Engineer: The target is an archaeal SCP2 domain-containing protein: MADEILFPSQTWVEEYCKRLSESPDYNKAGKGWKDPIMFTISDPEALSEKPEFNSFTLYLQDGKCEKCEMIKTENGSAPFVLTATYANWKKIIDGKINPTQAMLTGQLKVKGNMALILRYASAAIAMVKVAQSIPTKYIA

The starting antibody Fv, numbered sequentially along each chain (H: heavy, L: light, target residues unprefixed), is: VH: QVQLVQSGAEVKKPGSSVKVSCKASGYTFSSYEMHWVRQAPGQGLEWIGYILAGFGFIEYNQNFKDKATITADESTNTAYMELSSLRSEDTAFYFCARLLFGDDYWGQGTTVTVSS VL: DIQLTQSPSSLSASVGDRVTMSCKSSQSLYYKNFGMDLLAWYQQKPGKAPKLLIYWNDKLQSGVPSRFSGSGSGTDFTLTISSLQPEDIATYYCHQYGKYVTFGGGTKLEIK

A model of the two together, with the target as the first chain:
Amino acid sequence: MADEILFPSQTWVEEYCKRLSESPDYNKAGKGWKDPIMFTISDPEALSEKPEFNSFTLYLQDGKCEKCEMIKTENGSAPFVLTATYANWKKIIDGKINPTQAMLTGQLKVKGNMALILRYASAAIAMVKVAQSIPTKYIA
Amino acid sequence: QVQLVQSGAEVKKPGSSVKVSCKASGYTFSSYEMHWVRQAPGQGLEWIGYILAGFGFIEYNQNFKDKATITADESTNTAYMELSSLRSEDTAFYFCARLLFGDDYWGQGTTVTVSS
Amino acid sequence: DIQLTQSPSSLSASVGDRVTMSCKSSQSLYYKNFGMDLLAWYQQKPGKAPKLLIYWNDKLQSGVPSRFSGSGSGTDFTLTISSLQPEDIATYYCHQYGKYVTFGGGTKLEIK
Repeated sequence: MADEILFPSQTWVEEYCKRLSESPDYNKAGKGWKDPIMFTISDPEALSEKPEFNSFTLYLQDGKCEKCEMIKTENGSAPFVLTATYANWKKIIDGKINPTQAMLTGQLKVKGNMALILRYASAAIAMVKVAQSIPTKYIA
Repeated sequence: QVQLVQSGAEVKKPGSSVKVSCKASGYTFSSYEMHWVRQAPGQGLEWIGYILAGFGFIEYNQNFKDKATITADESTNTAYMELSSLRSEDTAFYFCARLLFGDDYWGQGTTVTVSS
Repeated sequence: DIQLTQSPSSLSASVGDRVTMSCKSSQSLYYKNFGMDLLAWYQQKPGKAPKLLIYWNDKLQSGVPSRFSGSGSGTDFTLTISSLQPEDIATYYCHQYGKYVTFGGGTKLEIK
């Protein structure tokens, strides 16, 4: 408990946003990016019987995370939405799936300008590395 | 400026091994796939595999799974490809390449010659 | 395993001609999640590394002359040079992105 933070949770997302802004690799790879990205769990029943939140949005600007918010289970909207099952998010964060390969297979679904997403693929890798730095607890 | 600089030409005997290096500069090495491609004399391009150094994730062409070993050293921004049990048909140019959907960079190539 | 078959294996044409060459894939290269065909075309001149011309089937790489274009979908793809120039002498490879990467056998282009 004291050493690990539940994914997803308000605390986890706040830590993620903070560490993204502190990451030199993400600061560089994310430069020029200006749109919010929403991250959605497609199987919210994996979180709980009636989860209050199934998504979070990061407000990214030029390689910094300016703010973040948890999104209620109703479908929110953002210019870019990344969607996966809870299990697939865990695999991505654990580095067991290359994010580009996850997009190819549909394990990670993408809404938004795909050409822009792919141009920033290195930012996606940097973002996963930042997520890995967070001591994380997952729902069993 | 993105640059990929490969190690020099190698002449090897059948049955030996060779390790080719590819030093990257001008970008965040660990955040991009580094691919290896060979081209036998007068032949086409053949993909060997890639490494995503930040995760240690490696993928091989099945035809090279028992022939090639791909590694990387993040501290020196260097990718490596080792070929084992060399045969004459392993004589080729070997390229490293950063392949990313319209953002490609290639090394200069390394000649590996296998002869008795 | 995706196989790419290019045809013809060699091609001879005159400066100013419209040139086409074909790449056929053993499986569809259309990825629904991407909304595009993940096929690329490379130009390789003797003694040089390959140079990317076209990515995602029909997107022209920066710095590549507009006389080059890609077309097709699914399993059948075409590279077109609208008006052949002397500097276009090269071998052309199609290339697919996926879990594995595959190159076609190449089309060698010569000037008559």

Analyst: Every structure and binding outcome here is predicted, and none is measured.

Engineer: Does H:F57→E + L:L38→M raise, lower or preserve binding?

Analyst: It lowers predicted binding sharply. Originally, H:F57 grazes K96 and N98, and L:L38 grazes L104. The mutant cannot be placed reliably on the target, so contacts offer no explanation.

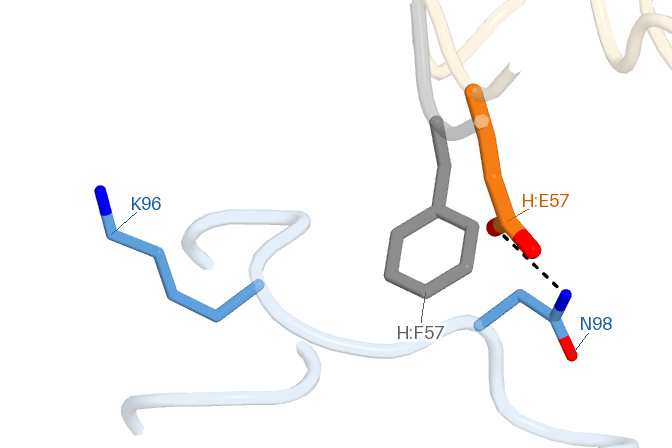
H:F57→E beside target K96 and N98, with the old side chain gray, the new one orange and target residues blue. Here and below, any dashes link polar atoms that lie close in one sampled model; some don't hold up in repeat predictions, and the text doesn't count them.

Engineer: Does L:Y31→P + L:L38→M help or hurt?

Analyst: It hurts badly in the prediction. Proline gives up most of tyrosine's packing on L104, although methionine now packs there. L:N33 also loses its hydrogen bond to the V110 backbone, so proline may distort CDR-L1, but neither swap is isolated.

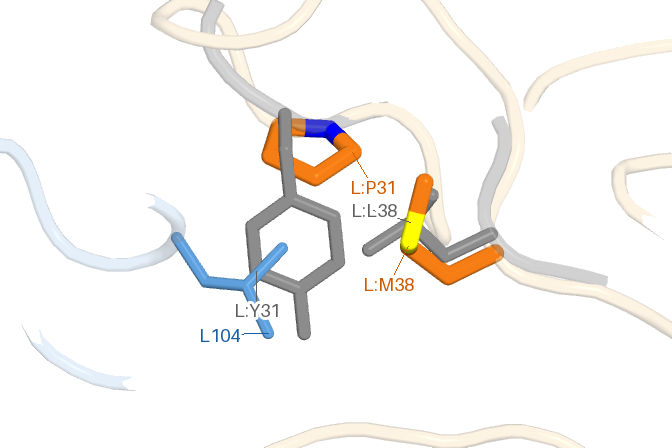
L:Y31→P + L:L38→M beside target L104.

Engineer: Compared with the starting design, does H:Y32→H + L:L38→N improve binding?

Analyst: No, predicted binding is on a par. In CDR-H1, histidine still rests against S122 but lacks tyrosine's hydrogen bond, suggesting that bond is dispensable. L:N38, like the leucine, only brushes L104.

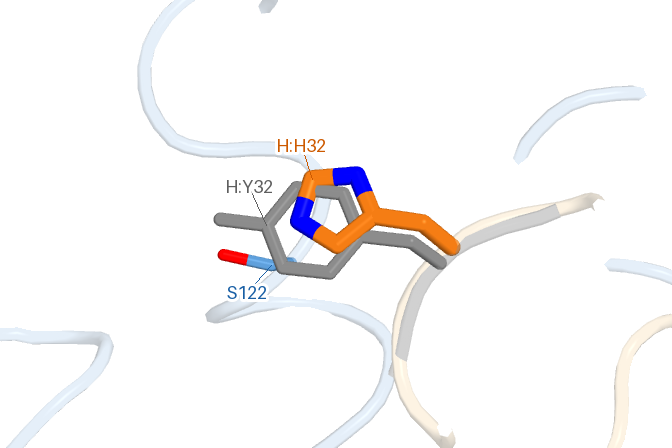
H:Y32→H beside target S122.

Engineer: Is H:Y27→I + H:Y50→F worth it?

Analyst: Probably not; binding is predicted to fall. Phenylalanine lacks the hydroxyl through which H:Y50, in CDR-H2, hydrogen-bonds to N98. That loss plausibly outweighs the faint new contact between H:I27 and K28.

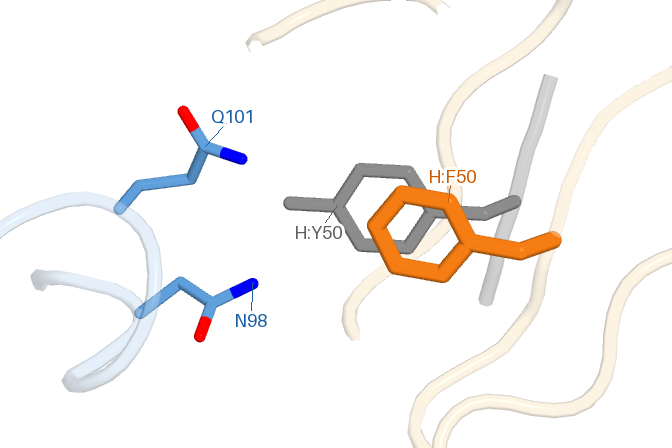
H:Y50→F beside target N98 and Q101.

Engineer: What happens with H:Y27→R + L:Y31→R?

Analyst: Modelled binding is roughly unchanged. H:R27 gains packing on K28 but brings two positive charges together, effects that may cancel. L:R31 lies against L104 as tyrosine does, presumably using its long aliphatic stem.

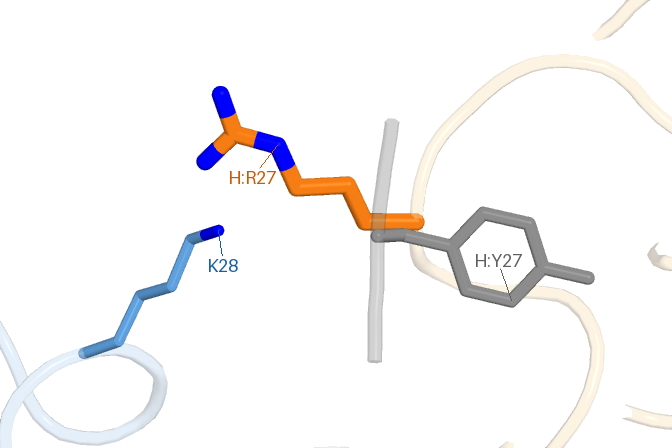
H:Y27→R beside target K28.

Engineer: Is the H:G54→W + L:G98→L mutant better, worse or the same?

Analyst: Far worse, as predicted without any dependable binding arrangement. In the current lead, H:G54 skims K129 and the L:G98 backbone hydrogen-bonds to Q101. Either glycine site may lack room for so bulky a replacement.

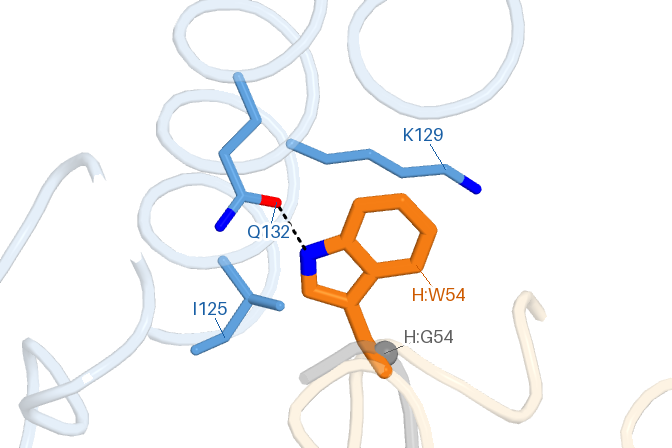
H:G54→W beside target I125, K129 and Q132.

Engineer: Does H:F55→S + L:N33→D raise, lower or preserve binding?

Analyst: It greatly lowers computed binding. Serine abandons the largely hydrophobic patch of G95, P99, I125 and V128 that H:F55 covers. L:N33's hydrogen bonds to the backbone of M103, L108 and V110 also vanish, perhaps because aspartate cannot donate as an amide does. Either loss could dominate.

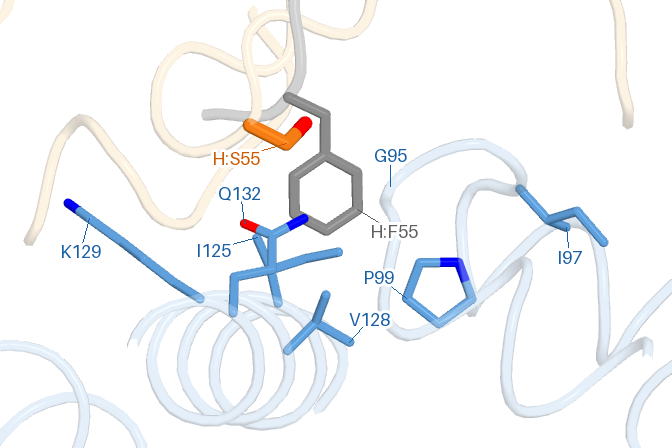
H:F55→S beside target G95, P99, I125 and V128.

Engineer: Does H:S31→D help or hurt?

Analyst: It helps predicted binding, and this mutant becomes the current lead. The CDR-H1 aspartate keeps serine's packing on S122 and I125, adds A126 and forms a salt bridge with K129, which also gains a hydrogen bond from H:S30. These gains apparently outweigh the nearby negative charge of target D25.

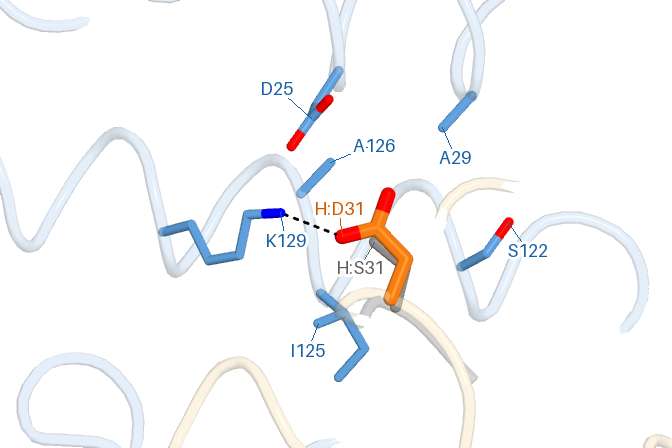
H:S31→D beside target D25, S122, I125, A126 and K129.

Engineer: Compared with the current lead, does H:D31→K + L:Y31→I improve binding?

Analyst: No, predicted binding declines steeply. Lysine bridges to D25 instead of K129, and H:S30 loses its bond to K129. L:I31 still packs on L104, which points toward the charge reversal, though isoleucine may contribute.

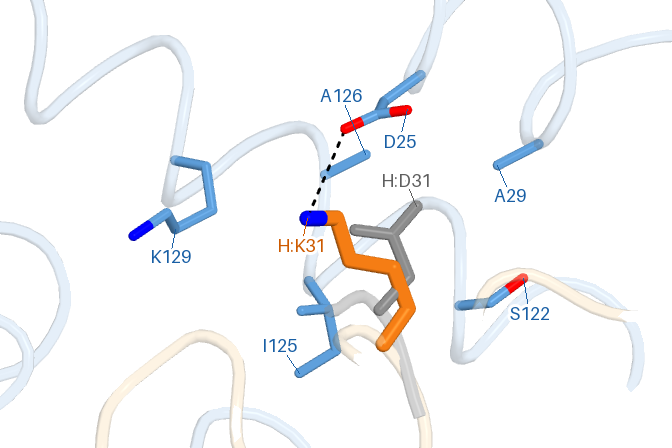
H:D31→K beside target D25, I125, A126 and K129.

Engineer: Would H:F101→G + L:N33→A be worthwhile?

Analyst: Probably not; a large drop is expected. Glycine removes the CDR-H3 ring that presses on T100 and L118, while alanine cannot reproduce asparagine's hydrogen bonds to the M103 and L108 backbone. Their separate costs are unknown.

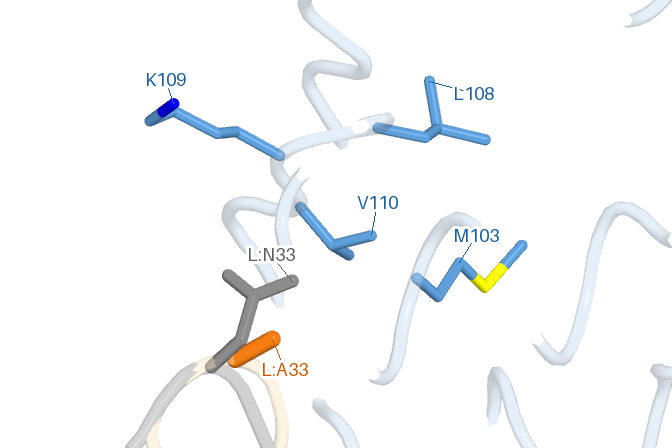
L:N33→A beside target M103, L108, K109 and V110.

Engineer: What happens if we go with H:D31→R alone?

Analyst: Modelled binding gets weaker. Arginine forms a salt bridge with D25 and hydrogen-bonds to its backbone, but both CDR-H1 links to K129 disappear, as does H:L52's packing on I125. As with lysine, engaging D25 seems a poor trade.

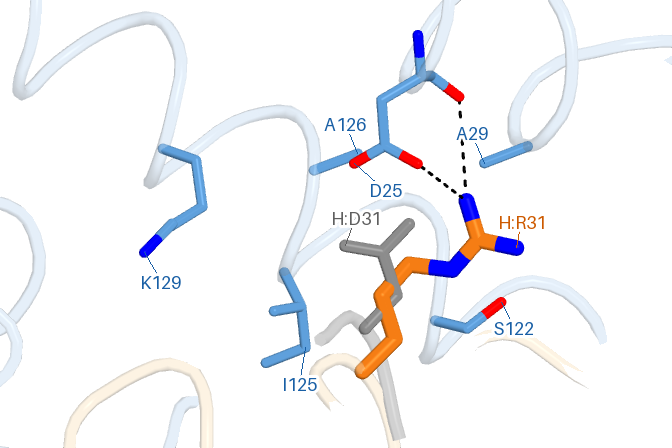
H:D31→R beside target D25, A29, S122, I125 and K129.

Engineer: Is H:L100→F + L:M36→Q better, worse or the same as the current lead?

Analyst: Better in the prediction, so both swaps carry forward. In CDR-H3, phenylalanine packs against L118 and A121, which leucine scarcely reaches, while glutamine gives up methionine's contacts with M114 and A115. H:D31 exchanges its K129 salt bridge for a hydrogen bond to S122, and the H:G54 backbone now bonds to K129. Fuller hydrophobic packing may explain the gain, but the swaps are not separated.

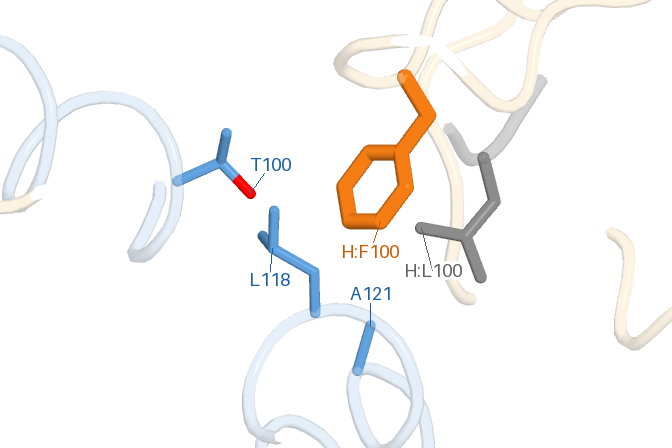
H:L100→F beside target T100, L118 and A121.

Engineer: Does L:N33→H + L:K99→T raise, lower or preserve binding?

Analyst: It lowers predicted binding severely. Histidine makes only glancing contacts where asparagine bonds to the backbone of M103, L108 and V110, perhaps because its ring fits poorly. In CDR-L3, the hydrogen bond from the L:K99 backbone to Q101 goes too.

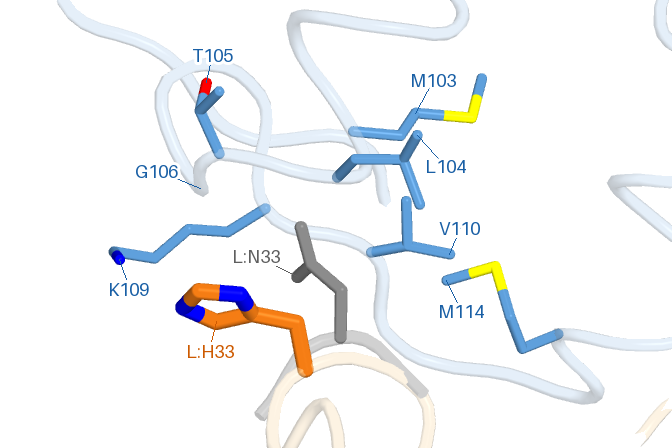
L:N33→H beside target M103, K109, V110 and M114.

Engineer: Does H:G54→A + H:F57→I help or hurt?

Analyst: It helps computed binding, and both CDR-H2 swaps join the current lead. Alanine retains the backbone bond to K129. Isoleucine packs only on N98, whereas phenylalanine also covers K96 and I97, but H:L52 gains contact with N98 and L:F34 with M103. The loops may settle better, though the contacts give no clear cause.

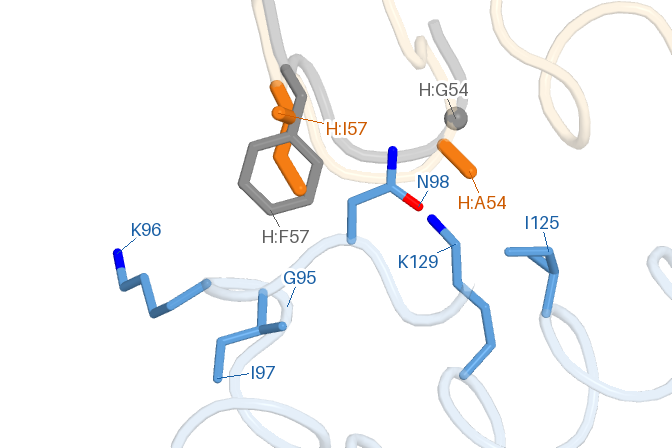
H:G54→A + H:F57→I beside target K96, I97, N98 and K129.

Engineer: Does L:N33→Q + L:K99→T improve on the current lead?

Analyst: No, predicted binding is level, so neither swap is kept. Glutamine preserves the bonds to the M103, L108 and V110 backbone, while threonine again loses the Q101 bond. That suggests histidine drives the earlier drop with L:K99→T, although the backgrounds differ.

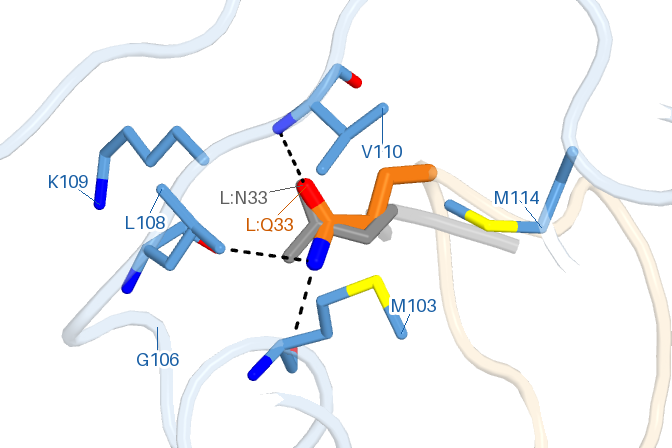
L:N33→Q beside target M103, L108, V110 and M114.

Engineer: Which design is best overall?

Analyst: The one carrying H:S31→D + H:G54→A + H:F57→I + H:L100→F + L:M36→Q. Its interface is confidently modelled, and it is predicted to bind far better than the start: VH: QVQLVQSGAEVKKPGSSVKVSCKASGYTFSDYEMHWVRQAPGQGLEWIGYILAAFGIIEYNQNFKDKATITADESTNTAYMELSSLRSEDTAFYFCARLFFGDDYWGQGTTVTVSS VL: DIQLTQSPSSLSASVGDRVTMSCKSSQSLYYKNFGQDLLAWYQQKPGKAPKLLIYWNDKLQSGVPSRFSGSGSGTDFTLTISSLQPEDIATYYCHQYGKYVTFGGGTKLEIK

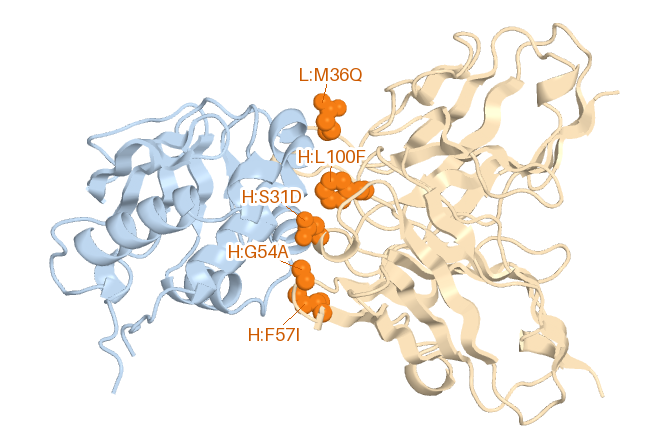
The final complex, with the target pale blue, the binder pale orange and side chains that differ from the start as orange spheres.

Engineer: What does this target want from a binder?

Analyst: The predictions favor aromatic rings on its hydrophobic helical surfaces: H:F55 against P99, I125 and V128, H:F100 and H:F101 around L118, and L:F34 over M103, L104 and M114. They also favor well-placed polar groups: an amide like L:N33's for the exposed target backbone, the H:Y50 hydroxyl alongside H:E33 at N98, and H:D31's short acid near S122 and K129. Small H:A54 and hydrophobic H:I57 work well together.

They argue against replacing H:D31 with a positive residue. On the less certain evidence of paired swaps, they also disfavor stripping the H:F55 or H:F101 ring, losing the L:N33 amide, or putting proline at L:31, glutamate at H:57, or great bulk at H:54 and L:98.